# Editing a nanobody against RsfS

The target was ribosomal silencing factor RsfS from a Clostridiales bacterium.

Target sequence: MTTKQIAKTALNAVLDRKAADIALLRVTKLTTLADYYIICTGSSNTQLRAISDAVDEALSKKYGLEPKSVEGYRSASWILQDYGSVIVHIFKDDARQFYDLERLWADAQKLDVEAFLASTDAEEEDADA

Starting nanobody, numbered sequentially along the chain: QVQLQESGGGLEQAGDSLRLSCAASGLISIFSAMGWFRQAPGKEREFVAYILLLNGRTYYTNSVKGRFTISRDNAKNTVYLQMNSLKPEDTAVYYCARWGPGVLDFREEDADYWGQGTQVTVSS

In silico complex, binder last:
């Protein structure tokens, strides 16, 4: 699987759980931590955990991919779900405003989520070259 | 698995300065916060300061504001507490703490890693 395939699967999972204010950032040139950040908002601790579980289930089912780590799951104010090349950040609104990750990566390429999901995997699957 | 180790404590006179260090071993995410609590004999442990490792945002309890400065060196996995204009009331064991992502209030019960503490004694 490619990094784009991982990001698309995670994005679909957060959408399926009705996450709000979804942002997709390409951070490859700004940090060595990841290639993509997916940032989204849930309305309650329960919804944050449901979003996290959906991402975990979707990637496990489709690619057998488990997160390297999950932090903040218990308190569910900010869940950080790390897949290496893709990091999923699931926030309650007050935590999202407090930590303000998007401001720190304001120079990142903010990708159009709908266009990204509609694009073919073939353009990003060409790791066999 | 993270281990925190404080250093730099000692005996000082009022008005003097002291710098505490907290070195983290193991992986500390840059999405962490780190900070300091202190406990005087017979008293409850109290919050002193925190710093967000990602952006350096800080917060101080009122009694140390303007006298203490918390800072970080992410390359060394170390947080510092510069304590200026020390007062006898600053006498305590100082503990380093780490909070994972998602903590907003930085309460004692929300910290997931603690150091063993370093003694600071300020004589009048």
């Amino acid at each position: 699987m490619t990094t784009k395939q991982i990001a698309k699967t995670a994005l679909n999972a957060v959408l399926d759980r009705k996450a709000a204010d979804i942002a997709l950032l390409r951070v490859t040139k700004l940090t060595t931590l990841a290639d993509y950040y997916i940032i989204c908002t849930g309305s309650s601790n329960t919804q944050l955990r449901a979003i996290s579980d959906a991402v975990d289930e979707a990637l496990s089912k489709k690619y057998g991919l488990e997160p390297k780590s999950v932090e903040g799951y218990r308190s569910a104010s900010w869940i950080l779900q790390d897949y290496g090349s893709v990091i999923v950040h699931i926030f309650k609104d007050d935590a999202r405003q407090f930590y303000d990750l998007e401001r720190l990566w304001a120079d990142a390429q903010k990708l159009d989520v709908e266009a990204f999901l509609a694009s073919t995997d073939a353009e990003e699957e060409d790791a066999d070259a | 698995q993270v281990q925190l180790q404080e250093s730099g404590g000692g005996l000082e006179q009022a008005g003097d300065s002291l710098r505490l260090s907290c070195a983290a071993s193991g992986l500390i995410s840059i999405f962490s916060a780190m900070g300091w609590f202190r406990q005087a004999p017979g008293k409850e442990r109290e919050f002193v300061a925190y710093i967000l490792l990602l952006n350096g945002r800080t917060y101080y309890t009122n009694s140390v504001k303007g006298r203490f400065t918390i800072s970080r060196d992410n390359a060394k996995n170390t947080v510092y507490l510069q304590m200026n204009s020390l007062k006898p009331e600053d006498t305590a064991v100082y503990y380093c703490a780490r909070w994972g992502p998602g903590v907003l209030d930085f309460r004692e019960e929300d910290a997931d890693y603690w150091g063993q503490g370093t003694q600071v004694t300020v004589s009048s």

All structures here were computed rather than measured, so read every effect on binding as a prediction.

## R98Y and F106Y

Per the modeling, R98Y with F106Y appeared to compromise binding severely. In the binder's CDR3, Arg98 had formed a salt bridge with target Glu71, and Phe106 had rested against target Phe98. The mutant could not be placed reliably. Losing the charge pair may have hurt, but so may the new hydroxyl at binder position 106. The starting design remained the incumbent.

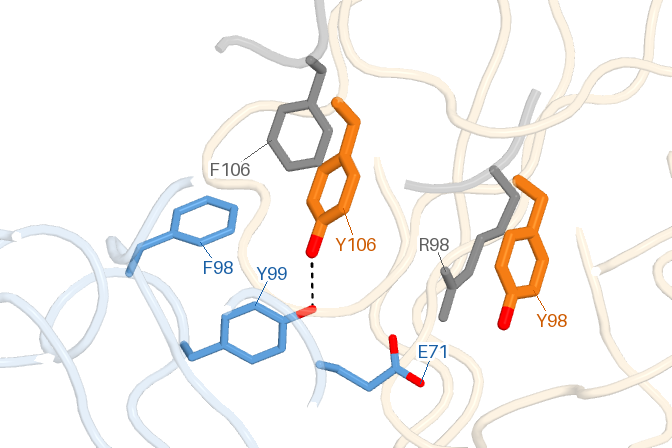
R98Y and F106Y, with old side chains in gray, new ones in orange, and target Glu71, Phe98 and Tyr99 in blue. Here and below, any dashes link polar atoms that lie close in one sampled model; the discussion ignores those that don't recur across predictions.

## F31L and P101F

F31L plus P101F greatly weakened predicted binding. Phe31 in CDR1 had nestled among target Leu33, Trp78, Leu80, His89 and Trp105, while Pro101 in CDR3 met target Glu71, Trp78 and Leu80. No trustworthy arrangement emerged, so it is only a guess that shrinking one side chain and enlarging the other spoiled their fit on this shared patch.

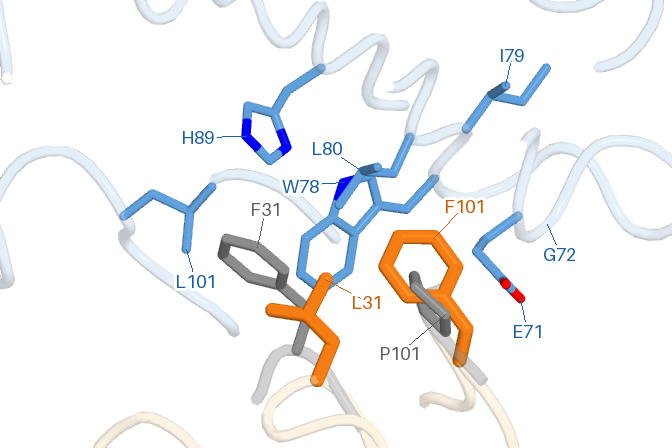
F31L and P101F beside target Glu71, Trp78, Leu80 and His89.

## A33P

The expected effect of A33P on affinity was strongly beneficial. Ala33 in CDR1 had lacked a consistent partner, whereas proline lay against target Tyr99. Proline pairs well with aromatic rings and may also have stiffened the loop. Binder Leu54 lost touch with target Trp105, apparently an affordable price. This mutant became the incumbent.

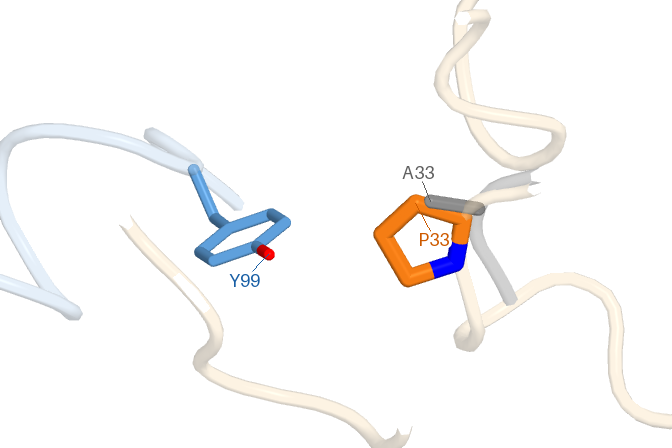
A33P beside target Tyr99.

## L104F and F106M

In the L104F and F106M mutant, the binder's modeled hold was far weaker. Leu104 in CDR3 had fitted against target Asp94, Ala95 and Phe98, sharing that last ring with binder Phe106. The new contacts could not be determined, leaving crowding and lost aromatic packing as possible causes.

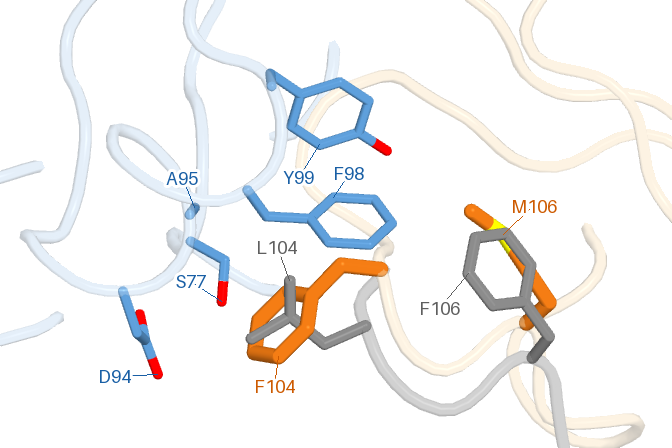
L104F and F106M near target Asp94, Ala95 and Phe98.

## P101L and V103T

With P101L and V103T, predicted binding improved. The incumbent's Pro101 had touched target Glu71 and Trp78, and leucine reached target Leu80 as well. Binder Thr103 kept valine's backbone hydrogen bond to target Tyr99. Fuller hydrophobic packing may have outweighed the loss of the salt bridge between binder Arg98 and target Glu71, though neither edit was tested alone. Both were carried forward.

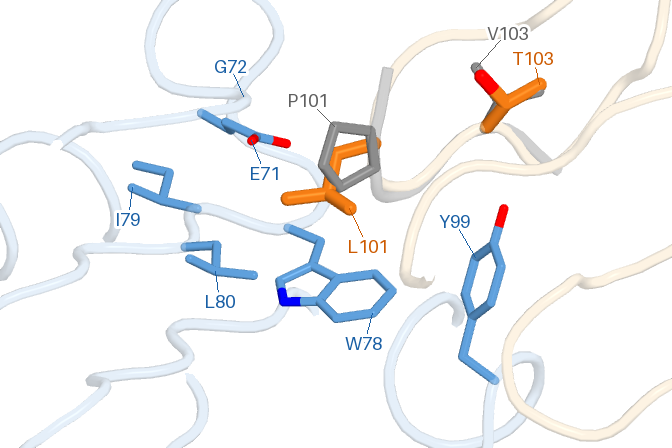
P101L and V103T with target Glu71, Trp78, Leu80 and Tyr99.

## R57H and L104F

In the models, R57H with L104F appeared to damage binding badly. Arg57 in CDR2 had leaned on target Phe98 and hydrogen-bonded to its backbone, while the shorter histidine only grazed it. Binder Phe104 retained leucine's contacts with target Asp94, Ala95 and Phe98. The visible loss lay with arginine, but the bulkier phenylalanine may have contributed.

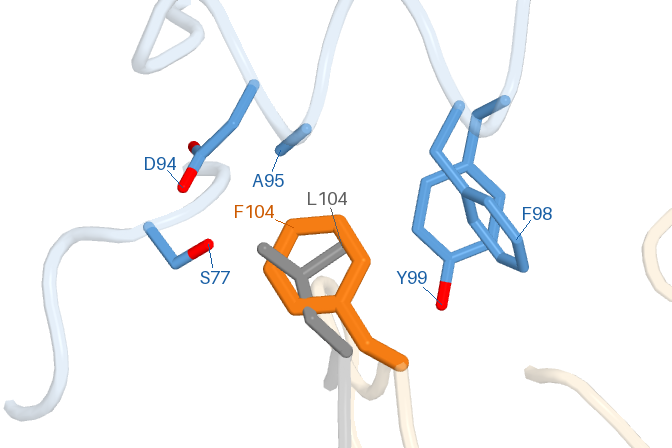
L104F against target Asp94, Ala95 and Phe98.

## R107K

R107K had essentially no effect on computed binding. Neither side chain at this CDR3 position engaged the target consistently, and the swap preserved the positive charge. The incumbent kept its arginine.

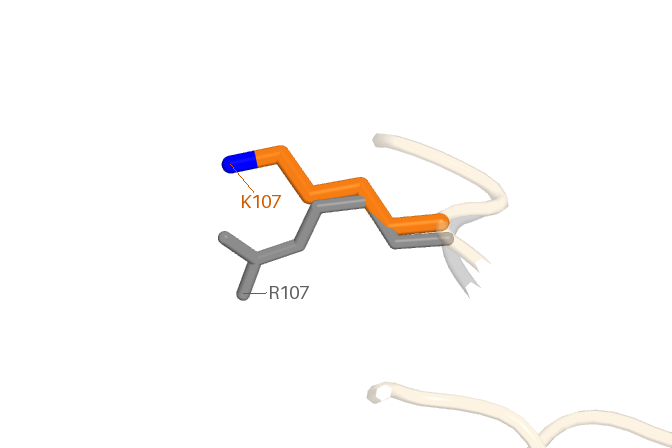
R107K, with no target residue near enough to draw.

## S32H and A111V

The predicted effect of S32H and A111V on affinity was beneficial. Ser32 in CDR1 had merely brushed target Glu71, but the longer histidine hydrogen-bonded to it. Next door, binder Phe31 regained contact with target Leu33. Position 111 in CDR3 had no lasting partner before or after, making histidine the likelier, though unproven, contributor. Both edits joined the incumbent.

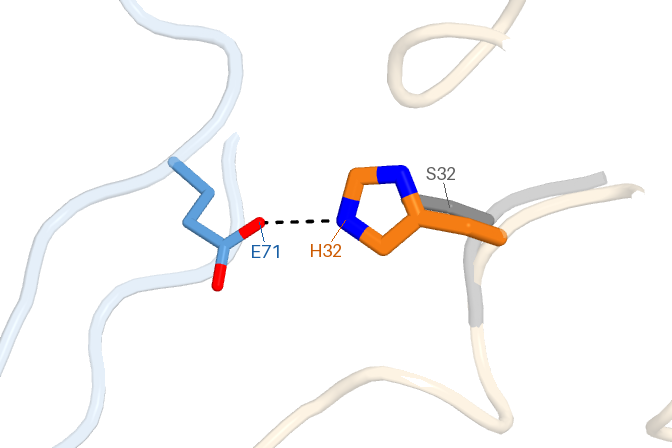
S32H beside target Glu71.

## L101G and F106Y

In the L101G and F106Y mutant, the computed grip on the target was much weaker. Binder Leu101 had covered target Glu71, Trp78 and Leu80, and binder Phe106 had met target Phe98. No dependable complex was found. Glycine plausibly left a gap and loosened CDR3, although F106Y had now featured in two large setbacks.

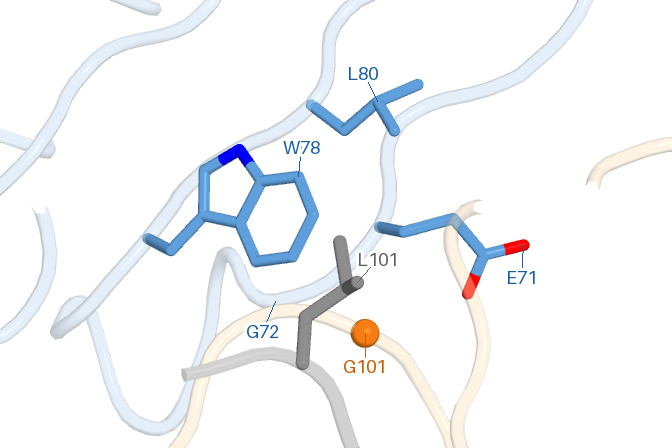
L101G near target Glu71, Trp78 and Leu80.

## G102H and T103W

With G102H and T103W, predicted binding fell sharply. Both CDR3 residues had made backbone hydrogen bonds, Gly102 to target Ser77 and Thr103 to target Tyr99. Large rings may have prevented that close approach, but the mutant's placement was too uncertain to tell.

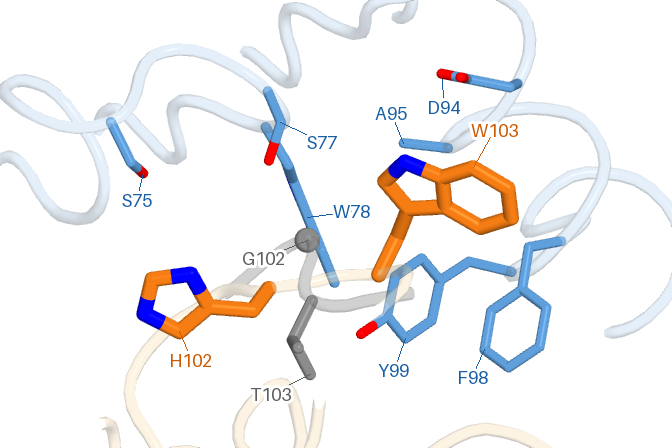
G102H and T103W among target Ser77, Trp78, Phe98 and Tyr99.

## Y50L and G102M

By the calculations, Y50L with G102M appeared to undermine binding heavily. Position 50 in CDR2 gave up a faint contact with target Phe98. Binder Met102 made its backbone hydrogen bond to target Tyr99 instead of Ser77. Binder His32 lost its bond to target Glu71, and binder Pro33 and Leu52 came off target Tyr99.

Target Glu71 gained packing from binder Ile28 and a salt bridge from binder Arg98, but also faced the like charge of binder Asp112. Such scattered changes suggest that the whole interface shifted.

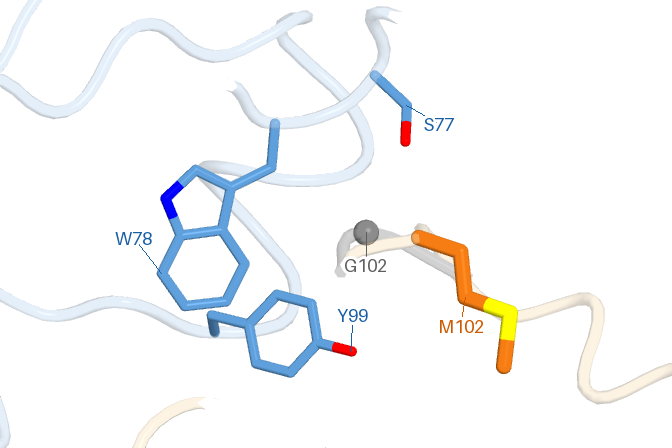
G102M near target Ser77, Trp78 and Tyr99.

## L54Q and G102K

L54Q plus G102K weakened modeled binding by a wide margin. Leu54 in CDR2 had sat against target Leu101 and Leu104, a greasy pair poorly suited to glutamine, which only skimmed the latter. The backbone bond at binder position 102 again moved from target Ser77 to Tyr99.

Binder His32 and Thr103 lost their hydrogen bonds, and binder Leu104 left target Asp94. New CDR1 contacts with target Tyr37, Asp82 and Ile87 evidently did not compensate.

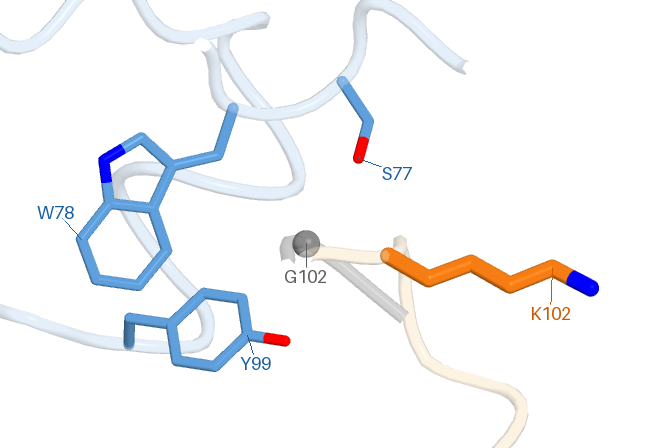
G102K near target Ser77, Trp78 and Tyr99.

## F31I and H32R

The expected effect of F31I and H32R on affinity was highly detrimental. Binder Ile31 still met target Trp78 and Leu80 but missed Leu33 and His89, and binder Ile30 also slipped off target Leu33. Binder Arg32 turned the hydrogen bond with target Glu71 into a salt bridge, which apparently could not make up for the lost packing.

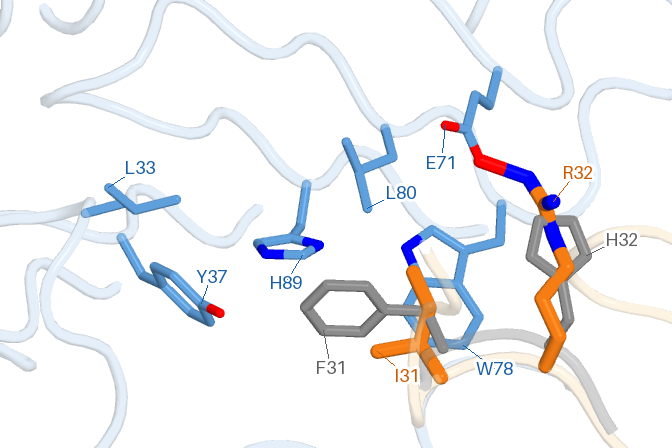
F31I and H32R with target Leu33, Glu71, Trp78, Leu80 and His89.

## P33Y and L101I

In the P33Y and L101I mutant, the predicted hold was far weaker. Binder Ile101 kept leucine's partners, and binder Tyr33 reached target Phe98 as well as Tyr99. However, binder Leu52 and Arg57 lost their packing against target Phe98, and binder Leu54 left target Leu101, although binder Asn55 gained target Leu104. The large tyrosine may have pushed CDR2 aside.

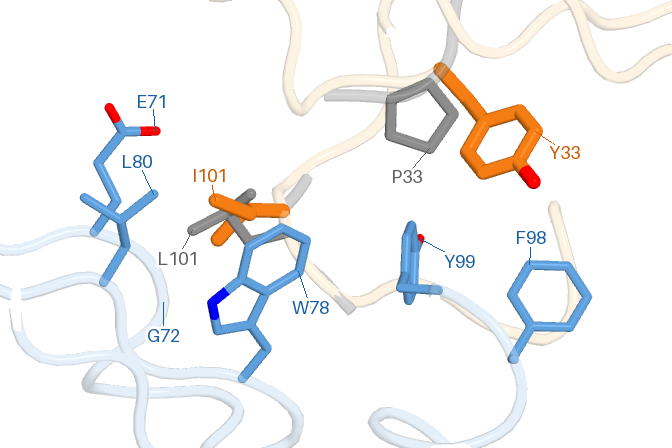
P33Y and L101I with target Glu71, Trp78, Leu80, Phe98 and Tyr99.

## I30P and F31L

With I30P and F31L, computed binding weakened. Proline at binder position 30 gave up isoleucine's contact with target Leu33. Binder Leu31 held target Trp78 and Leu80 but lost Leu33 and His89, just as isoleucine had. Smaller aliphatic side chains seemed unable to span this patch.

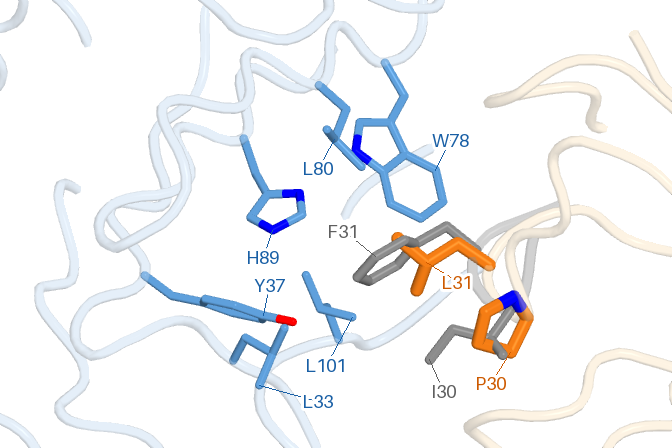
I30P and F31L near target Leu33, Trp78, Leu80 and His89.

## N55G and G102H

Per the modeling, N55G with G102H appeared to impair binding greatly. Position 55 in CDR2 lost light contacts with target Tyr99 and Leu104. Binder His102 touched target Ser75 but lacked glycine's backbone bond to Ser77. Binder Leu54 and Leu104 parted from target Leu101 and Asp94, respectively, while CDR1 added contacts with target Leu33, Tyr37 and Asp82. A side chain at binder position 102 may again have unseated the loops.

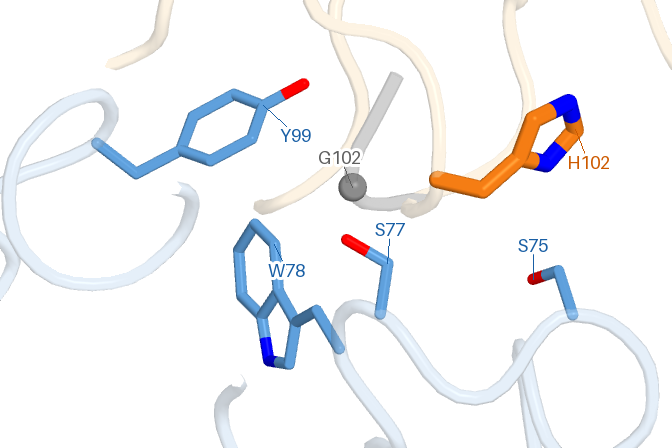
G102H near target Ser75, Ser77, Trp78 and Tyr99.

## The final design

The best design carried S32H, A33P, P101L, V103T and A111V. It was predicted to bind far better than the starting nanobody, and its interface was modeled with confidence.

Final sequence: QVQLQESGGGLEQAGDSLRLSCAASGLISIFHPMGWFRQAPGKEREFVAYILLLNGRTYYTNSVKGRFTISRDNAKNTVYLQMNSLKPEDTAVYYCARWGLGTLDFREEDVDYWGQGTQVTVSS

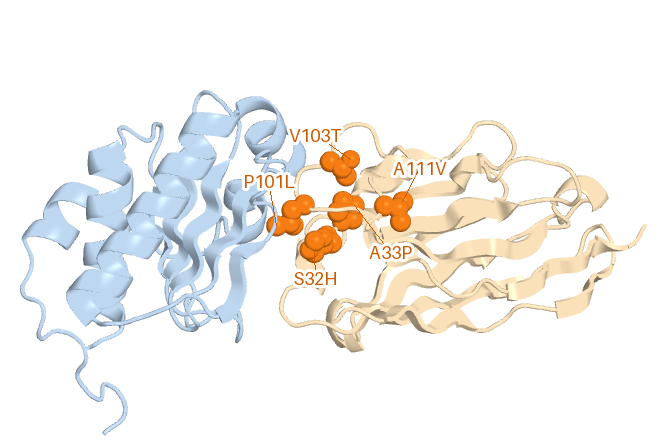
The final complex, with the target in pale blue, the binder in pale orange and the changed side chains as orange spheres.

## What RsfS wants from a binder

The predictions favored hydrophobic cover on two patches. Around target Trp78 and Leu80, they preferred an aromatic ring at binder position 31 and leucine at 101, with binder Ile30 on nearby target Leu33. Around target Phe98 and Tyr99, they favored the binder's compact Pro33, the only gain traced to a single edit, alongside its Leu52, Arg57, Leu104 and Phe106. Binder Leu54 extended that cover to target Leu101 and Leu104.

The favored polar links ran from binder His32 to target Glu71, and from the backbone of binder Gly102 and Thr103 to target Ser77 and Tyr99. A salt bridge to target Glu71 appeared dispensable.

On the binder, the predictions argued against any side chain at 102, smaller residues at 31 and extra bulk at 33 or 104. Mutants that replaced Arg57 or Phe106 also fared poorly. Each of these warnings came from paired edits, so the blame on any one position remains an inference.